The target here is a halobacterial output domain-containing protein from Haloferacales, an order of salt-loving archaea, and the sequence shown may be only one domain of it. The binder is a nanobody (VHH) of 125 residues. Both chains are numbered sequentially, so binder numbers won't match the usual antibody schemes.

Target: MEASWSSGESTSLAVEILRKIARLEGDDVADLPPLGRTIDVEAVEQVAQTEGTRISFRYLGYEVVVADGQVAINDR

Starting nanobody: DVQLVESGGGLVQPGGSLRLSCAASGRTDDNAFMGWFRQAPGKAREFVVAITLGGITADAVSLEGRFTISRDNAKNTVYLQINSLRPEDTAVYYCASFHFRYDDDGEATPFADYWGQGTLVTVSS

Structure prediction before any mutation:
Amino acid sequence: MEASWSSGESTSLAVEILRKIARLEGDDVADLPPLGRTIDVEAVEQVAQTEGTRISFRYLGYEVVVADGQVAINDR
Amino acid sequence: DVQLVESGGGLVQPGGSLRLSCAASGRTDDNAFMGWFRQAPGKAREFVVAITLGGITADAVSLEGRFTISRDNAKNTVYLQINSLRPEDTAVYYCASFHFRYDDDGEATPFADYWGQGTLVTVSS
Repeated sequence: MEASWSSGESTSLAVEILRKIARLEGDDVADLPPLGRTIDVEAVEQVAQTEGTRISFRYLGYEVVVADGQVAINDR
Repeated sequence: DVQLVESGGGLVQPGGSLRLSCAASGRTDDNAFMGWFRQAPGKAREFVVAITLGGITADAVSLEGRFTISRDNAKNTVYLQINSLRPEDTAVYYCASFHFRYDDDGEATPFADYWGQGTLVTVSS
């Protein structure tokens, strides 16, 4: 299980975002378009390291909101 | 070389609204955030809100969503809408173009590549 999603990677926001959206889409994460195709993943991860900051963006028609290490996915 | 020009500051009553503009003259890094910081008298400059060219927004949670940013990419201009103004929002508001940089502890802090001159917002009591 070399490329499996490990529970020890719970702090990776990009992985968490894709995992949540894969569940909503009924897909495997590997089948989703790369997050970085439309989103600057590095910028998202940088802001996530900034205390007291909320980040928002859109992916696959969802609104993704990240604050205080928590990811919320809104349907829009 | 980039120049950031703010406009829209002024005197406003509590509960009011104000819209600030910042036009960039020149080319910024496509991955940079463009947005707003503020500095109240006797306080450190603090982050307010920012947006990237691709539409990622970031805002300070402590400001309770009262500060909204938008961007006109054709004009290379960002707008700050401030609602429900309070006297504690009195500050000089600075437009900035910036990136986040990691320090040795792995925390990211904003580092501005360019600053505007600032525009004063005063909320009367």

Everything below, structures and binding effects alike, comes from computation; nothing has been measured at the bench.

The site combines a helical stretch of the target (A43, V44, Q46, V47, Q49), a loop (T50, E51, G52) and the strand after it (T53 to F57), with I39 close by. It is part greasy, part polar, with a positive charge at R54. In the starting model, CDR1 supplies F33, which sits against target A43 and V47. From CDR2, I56 rests on I39, D40 and I55, T57 pairs backbone to backbone with S56, A58 meets V47, and D59 forms a salt bridge with R54 as well as a backbone pairing. V61, in the framework, pairs with G52 and covers G52, T53 and R54. CDR3 adds F100 over Q46 and V47, Y102 over Q46 and Q49, and A108 against Q46, with a backbone hydrogen bond to T50.

The first variant is I56L/T57S/Y102F, made on the starting design, which is the parent for now. I56 and Y102 make side-chain contacts with the target, while T57 contributes its backbone pairing with S56. Predicted binding strength for this variant seems about level with the parent's, so the parent stays. In the model, L56 reaches A43, V44, I55 and F57, S57 adds a hydrogen bond to S56, and F102 still covers Q46 and Q49. Y102's hydroxyl therefore doesn't look essential, though three mutations at once could hide offsetting effects.

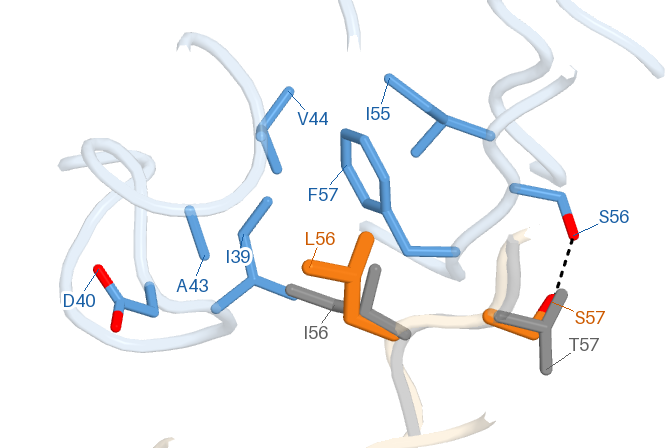
Close-up of I56L and T57S, with the old side chains in gray, the new ones in orange and target residues I39, D40, A43, V44, I55, S56 and F57 in blue. Throughout, dashed lines are the polar contacts of just the one model drawn; the description keeps to bonds found in a majority of the models.

Next is F33L/T57S/Y102F. Two of these mutations are familiar; the new one replaces F33, the CDR1 aromatic resting on A43 and V47. Carrying all three, the binder is predicted to bind far worse than the parent, which is kept. The model doesn't settle on a reliable placement, so there are no new contacts to read. Since T57S and Y102F were tolerated alongside I56L, suspicion falls on F33L, probably because leucine lacks the broad aromatic ring.

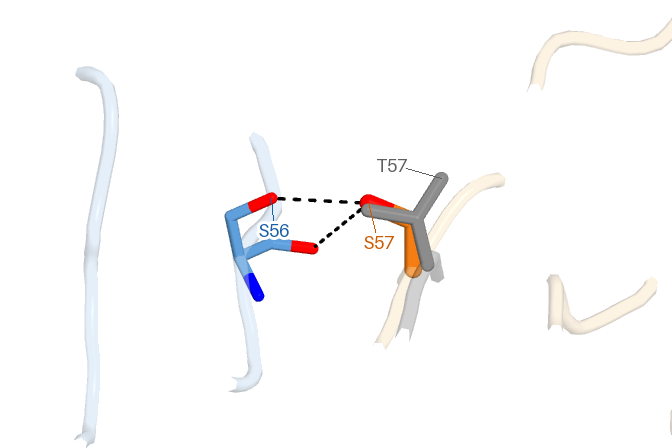
Close-up of T57S beside target residue S56.

F33Y/I56P keeps an aromatic ring at 33 but adds a hydroxyl, and puts proline at 56, where isoleucine touches I39, D40 and I55. What F33Y/I56P produces, where the target is concerned, is weaker predicted binding, and the parent remains in place. Y33 keeps V47 but loses A43, and A108 lets go of Q46. P56 actually touches more residues than before: I39, V44, I55 and F57. One plausible factor is the polar hydroxyl of Y33 in a greasy spot, but the pair doesn't separate that from the proline.

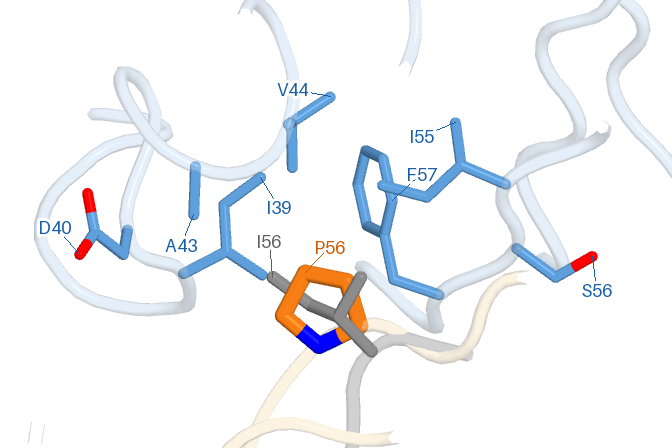
Close-up of I56P, with target residues I39, D40, A43, V44, I55, S56 and F57.

T57G/Y102I strips the side chain from 57, whose backbone pairs with S56, and swaps the tyrosine over Q46 and Q49 for isoleucine. Model output for T57G/Y102I: impaired binding to the target, so the parent is unchanged. G57 retains the backbone pairing, while I102 holds Q46 and drops Q49. A likely reason is that isoleucine lacks the flat aromatic face that tyrosine and phenylalanine both offer, though glycine at 57 may contribute too.

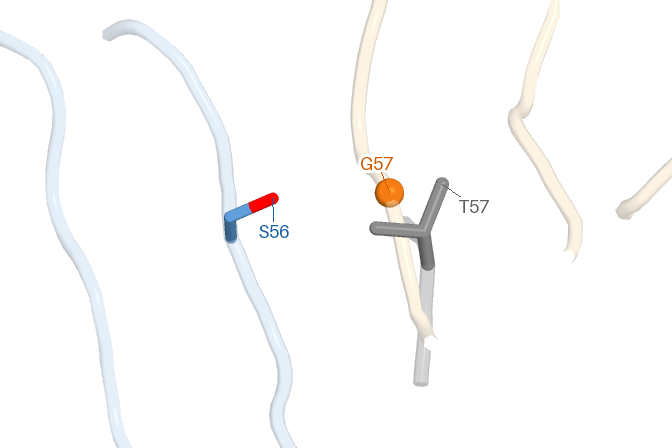
Close-up of T57G beside target residue S56.

T52S/A108P pairs a CDR2 mutation at a position with no steady target contact with a CDR3 mutation at A108, which touches Q46 and hydrogen-bonds to T50 through its backbone. The T52S/A108P variant, set against the parent, is predicted to be a stronger binder of the target, and it becomes the new parent. P108 covers Q49 as well as Q46 and keeps the backbone bond to T50. Elsewhere I56 picks up V44, while Y102 gives up Q49. Proline's larger nonpolar surface is a reasonable explanation, although T52S hasn't been tested separately.

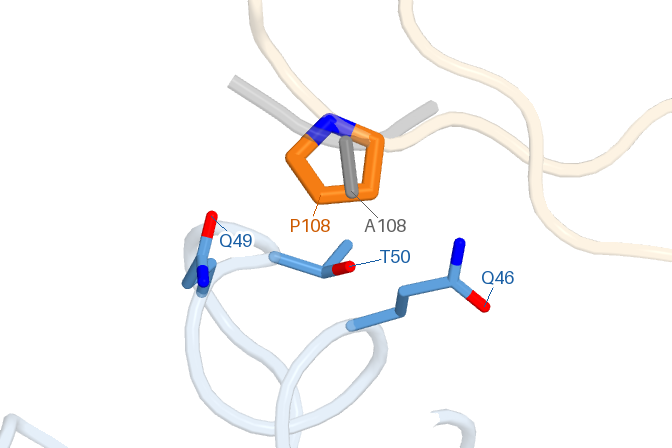
Close-up of A108P, with target residues Q46, Q49 and T50.

On this new parent comes D30S/T57I. D30, in CDR1, has no steady contact with the target; T57 still offers its backbone to S56. Predicted binding strength for the D30S/T57I variant seems about level with the parent's, and the parent is retained. S30 remains uninvolved, and I57 keeps the same backbone pairing. That fits a position where the backbone does the visible work and a larger nonpolar side chain can be accommodated.

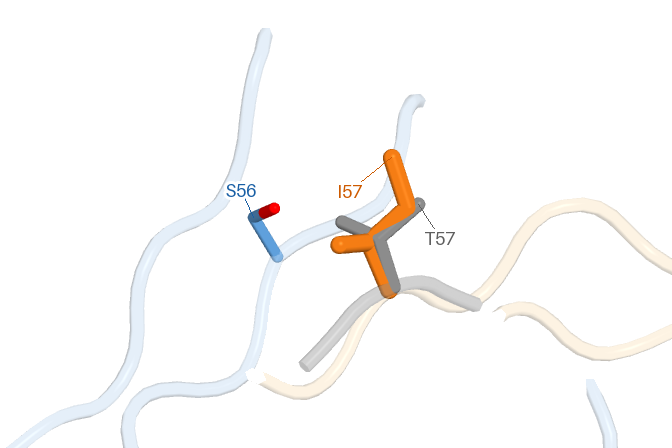
Close-up of T57I beside target residue S56.

D59E/P108S touches two contact positions. D59 carries the salt bridge to R54, plus packing and a backbone pairing there; P108 is the proline over Q46 and Q49. Carrying D59E/P108S, the binder is predicted to bind about like the parent, which is not replaced. E59 reproduces every one of D59's interactions, as expected from a side chain with the same charge. S108 trades proline's packing for hydrogen bonds to the backbone of Q46 and to T50, and it also rests on T50.

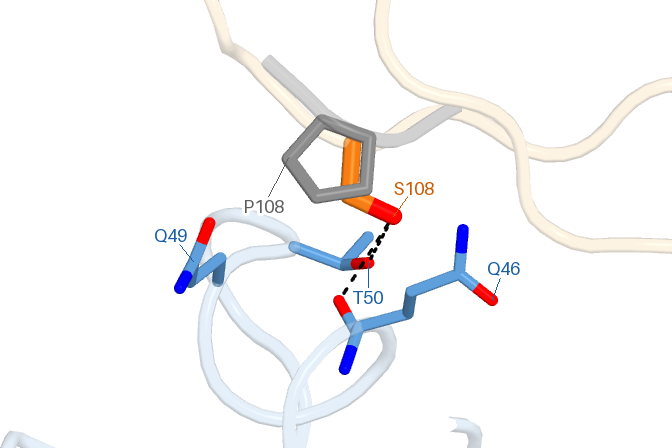
Close-up of P108S, with target residues Q46, Q49 and T50.

G55A/T57N/A58N changes three CDR2 neighbors. G55 only grazes S56, T57 pairs with it through the backbone, and A58 skims V47, T53, R54 and I55. What G55A/T57N/A58N produces, where the target is concerned, is much weaker predicted binding, so the parent stands. No trustworthy placement comes out of the model. Added bulk in a tightly fitted stretch may be to blame, but nothing here says which of the three matters most.

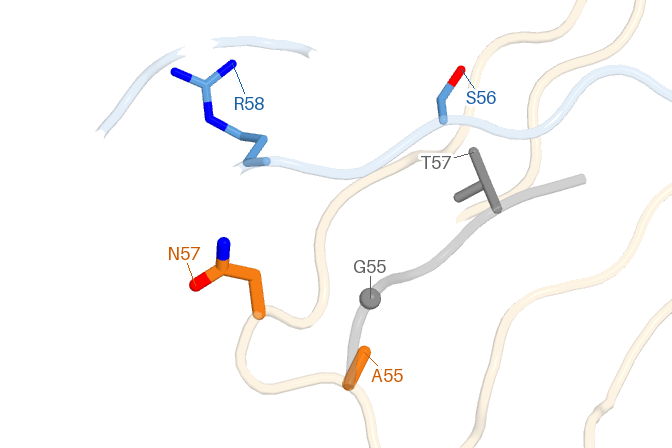
Close-up of G55A and T57N, laid onto the earlier design's pose, with target residues S56 and R58.

I56T/T57A returns to the greasy CDR2 contact. In the current parent I56 rests on V44 and I55, and T57 provides the backbone pairing. Model output for I56T/T57A: severely impaired binding to the target, and the parent is kept. T56 touches I55 and F57 but not V44, while A57 holds the pairing with S56. Threonine is more polar than isoleucine, which probably suits this nonpolar pocket poorly; the part played by T57A is open.

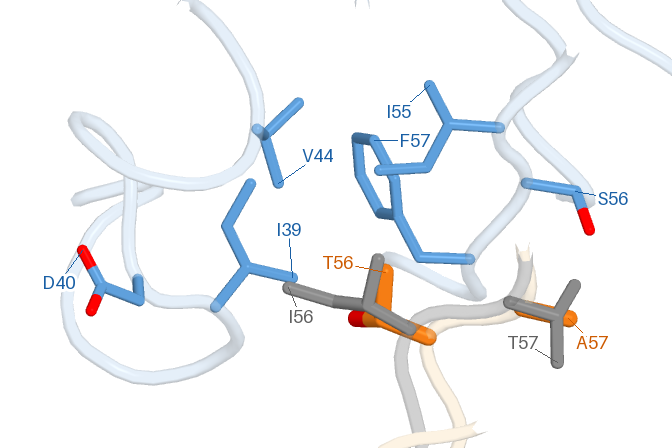
Close-up of I56T and T57A, with target residues I39, D40, V44, I55, S56 and F57.

I56L/T57I/F98I brings back two mutations seen before and adds one in CDR3. I56 touches V44 and I55, T57 pairs with S56, and F98 has no steady contact with the target. The I56L/T57I/F98I variant, set against the parent, is predicted to be a stronger binder of the target, and it takes over as parent. L56 now covers I39, A43, V44, I55 and F57, and I57 keeps its pairing. F100 gains a backbone hydrogen bond to Q46, but E107 ends up near E51, a like charge. The wider nonpolar contact of L56 is the likeliest contributor, though F98I could also be helping indirectly.

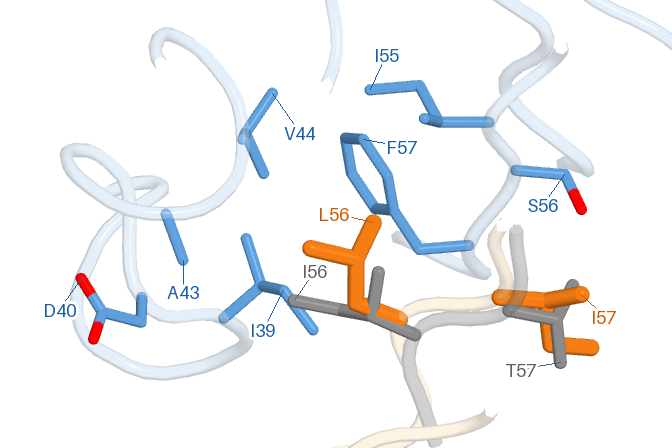
Close-up of I56L and T57I, with target residues I39, D40, A43, V44, I55, S56 and F57.

L56I/E107N puts isoleucine back at 56, in place of the leucine that covers five target residues, and neutralizes E107, whose side chain hydrogen-bonds to the backbone of E51 despite the like charges. Predicted binding strength for this variant seems far lower than for the parent, which holds its place. I56 is down to V44 and I55, and N107 has no steady contact. The lost nonpolar coverage at 56 could account for the drop, but E107N changes at the same time, so this variant alone can't assign it.

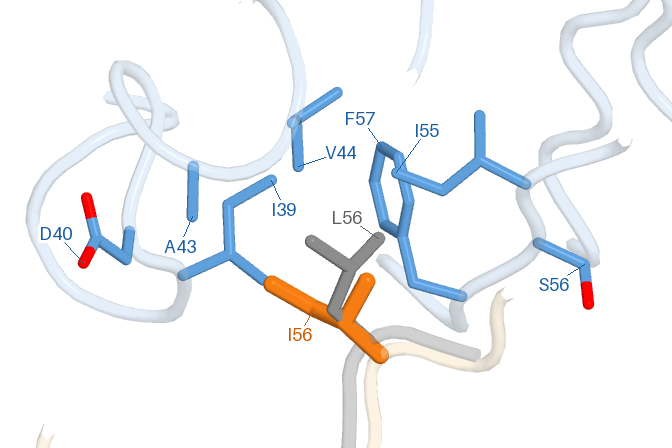
Close-up of L56I, with target residues I39, D40, A43, V44, I55, S56 and F57.

E107N/T109V keeps L56 and repeats the neutral residue at 107, where E107 bonds to the backbone of E51. It also changes T109, which has no steady contact. Carrying E107N/T109V, the binder is predicted to bind better than the parent, and it becomes the parent from here on. N107 lets go of the target and V109 just grazes T50. Relief from the repulsion between E107 and E51 is a sensible inference. The result also makes L56I the more likely culprit in the previous variant, unless T109V is masking a cost.

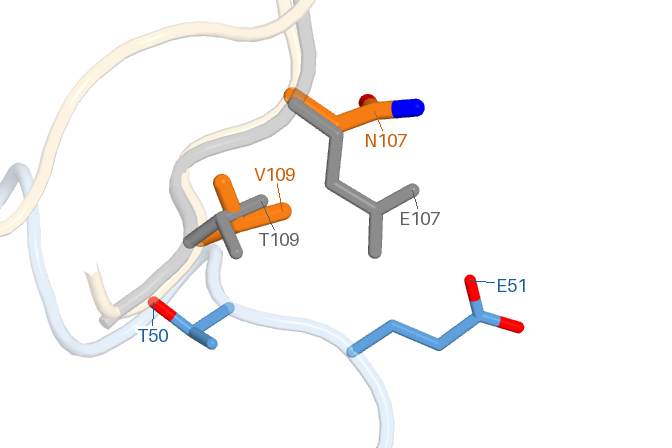
Close-up of E107N and T109V, with target residues T50 and E51.

F33W/F100T alters both phenylalanines that contact the helix. F33 rests on V47; F100 covers V47 and T50 and hydrogen-bonds to Q46 through its backbone. What F33W/F100T produces, where the target is concerned, is much weaker predicted binding, so the parent carries on. The model gives no dependable placement. Threonine is smaller, more polar and not aromatic, a poor substitute for F100 on paper, while tryptophan may be too large for F33's place. The two aren't separated.

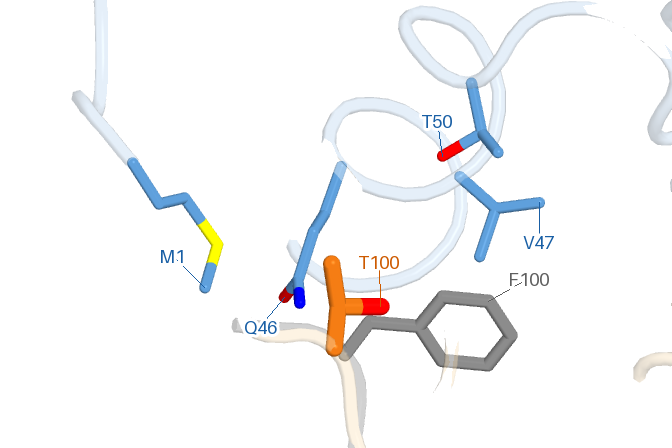
Close-up of F100T, with target residues M1, Q46, V47 and T50.

F33M/D59G/Y102P spans three loops' worth of contacts: F33 on V47, D59 with its salt bridge to R54, and Y102 on Q46. Model output for F33M/D59G/Y102P: severely impaired binding to the target, leaving the parent where it was. M33 and P102 have no steady contact, and G59 keeps only the backbone pairing with R54. P108 gains a backbone bond to T50 but loses Q46. Losing the negative charge opposite R54 is an obvious likely cost, on top of two lost side-chain contacts.

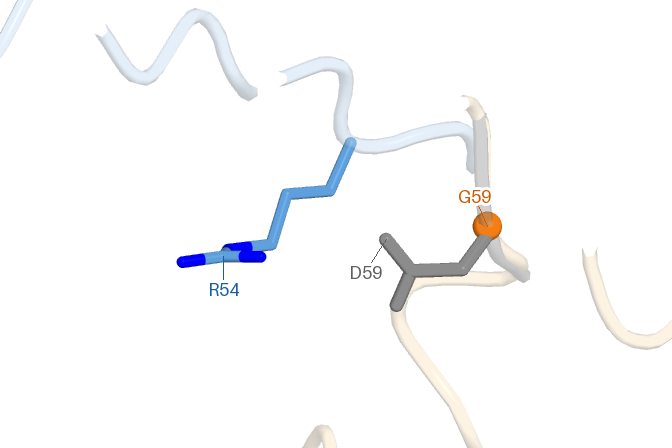
Close-up of D59G beside target residue R54.

D30S/H99V changes one CDR1 and one CDR3 residue, neither in steady contact with the target. The D30S/H99V variant, set against the parent, is predicted to be a roughly equivalent binder of the target, and the parent is not displaced. S30 and V99 are just as uninvolved, which fits the flat result.

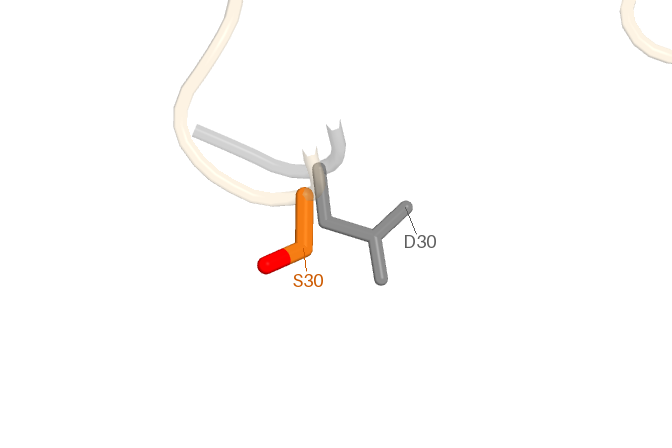
Close-up of D30S, where no target residue is close enough to be drawn.

G55T/L56V/Y102D works on the CDR2 tip and CDR3 together. G55 grazes I39, S56 and F57, L56 covers its five nonpolar neighbors, and Y102 sits on Q46. Predicted binding strength for the G55T/L56V/Y102D variant seems far lower than for the parent, which is kept. T55 still brushes S56 and F57, V56 loses A43 and I55, and D102 loses Q46. Valine's smaller side chain and the missing aromatic at 102 both point the same way, without a way to apportion the damage.

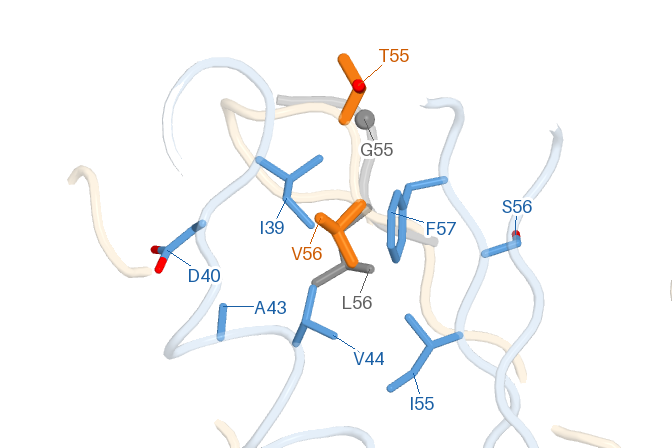
Close-up of G55T and L56V, with target residues I39, D40, A43, V44, I55, S56 and F57.

D30S/D104S removes two negative charges from the binder, at positions in CDR1 and CDR3 that make no steady contact. Carrying D30S/D104S, the binder is predicted to bind about like the parent, so there is no change of parent. Neither serine picks up a contact, so these charges seem to matter little to the modelled interface.

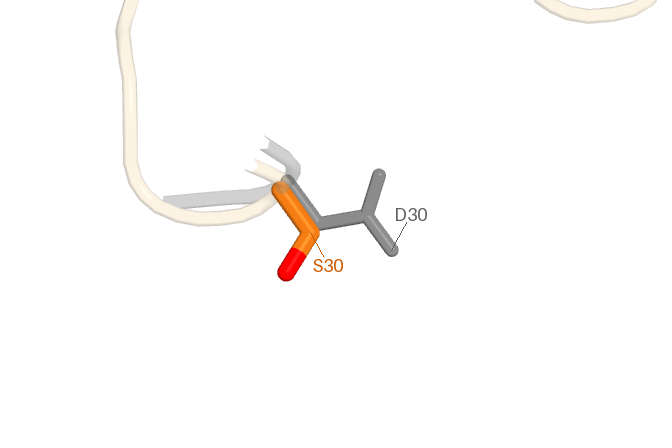
Close-up of D30S, where no target residue is close enough to be drawn.

L56D/R101E/P108E places acids at three positions: L56 in its greasy pocket, R101, which skims Q46, and P108, which covers Q46, Q49 and T50. What L56D/R101E/P108E produces, where the target is concerned, is much weaker predicted binding, and the parent stays. The model finds no dependable placement. A charged aspartate among I39, A43, V44, I55 and F57 is a likely problem, but the other two acids may add to it.

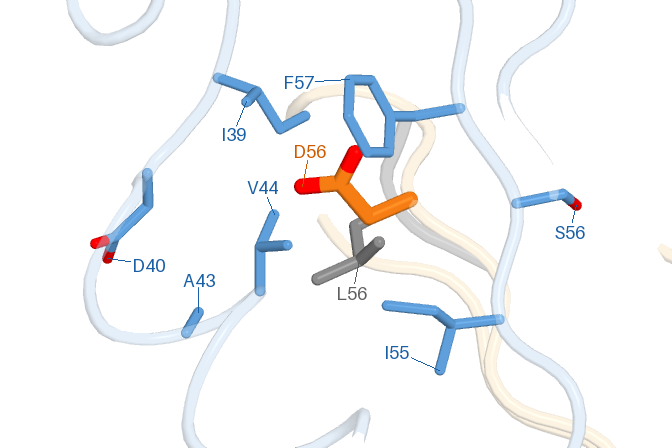
Close-up of L56D, laid onto the earlier design's pose, with target residues I39, D40, A43, V44, I55, S56 and F57.

The overall best is therefore the E107N/T109V variant, which also carries T52S, A108P, I56L, T57I and F98I. It is predicted to bind far better than the starting design.

Final nanobody: DVQLVESGGGLVQPGGSLRLSCAASGRTDDNAFMGWFRQAPGKAREFVVAISLGGLIADAVSLEGRFTISRDNAKNTVYLQINSLRPEDTAVYYCASIHFRYDDDGNPVPFADYWGQGTLVTVSS

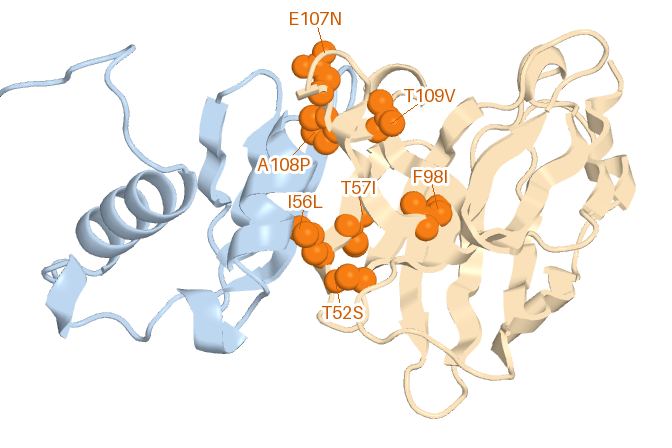
The whole final complex, with the target in pale blue, the binder in pale orange and the side chains that differ from the start shown as orange spheres.

So what does this target want from a binder? The predictions favor a nonpolar side chain at 56 that fills the pocket formed by I39, A43, V44, I55 and F57. Leucine looks best in the later designs, though it gave no clear gain in the first variant; threonine, valine and aspartate all appear in much weaker variants. Keep phenylalanine at 33: leucine, tyrosine, tryptophan and methionine all coincide with losses, though never alone. F100 looks worth keeping too, on thinner evidence.

Opposite R54, position 59 wants a negative charge, and aspartate or glutamate seems to serve. At 102, an aromatic over Q46 is the safer choice, since phenylalanine was tolerated once, while isoleucine, proline and aspartate came with losses. Position 108 accepts proline or serine against Q46 and T50, but glutamate is a risk. At 57 the backbone pairing with S56 is the constant feature, and isoleucine fits; yet that pairing also survives in weaker variants, so it isn't sufficient by itself. V61 was never varied, so its contacts are simply worth preserving.

Avoid an acid at 107, near E51, and be wary of crowding 55 and 58. Positions 30, 99 and 104 look free to change, at least to the residues tried. Most of these variants combine mutations, so single-mutation versions would be the natural next check.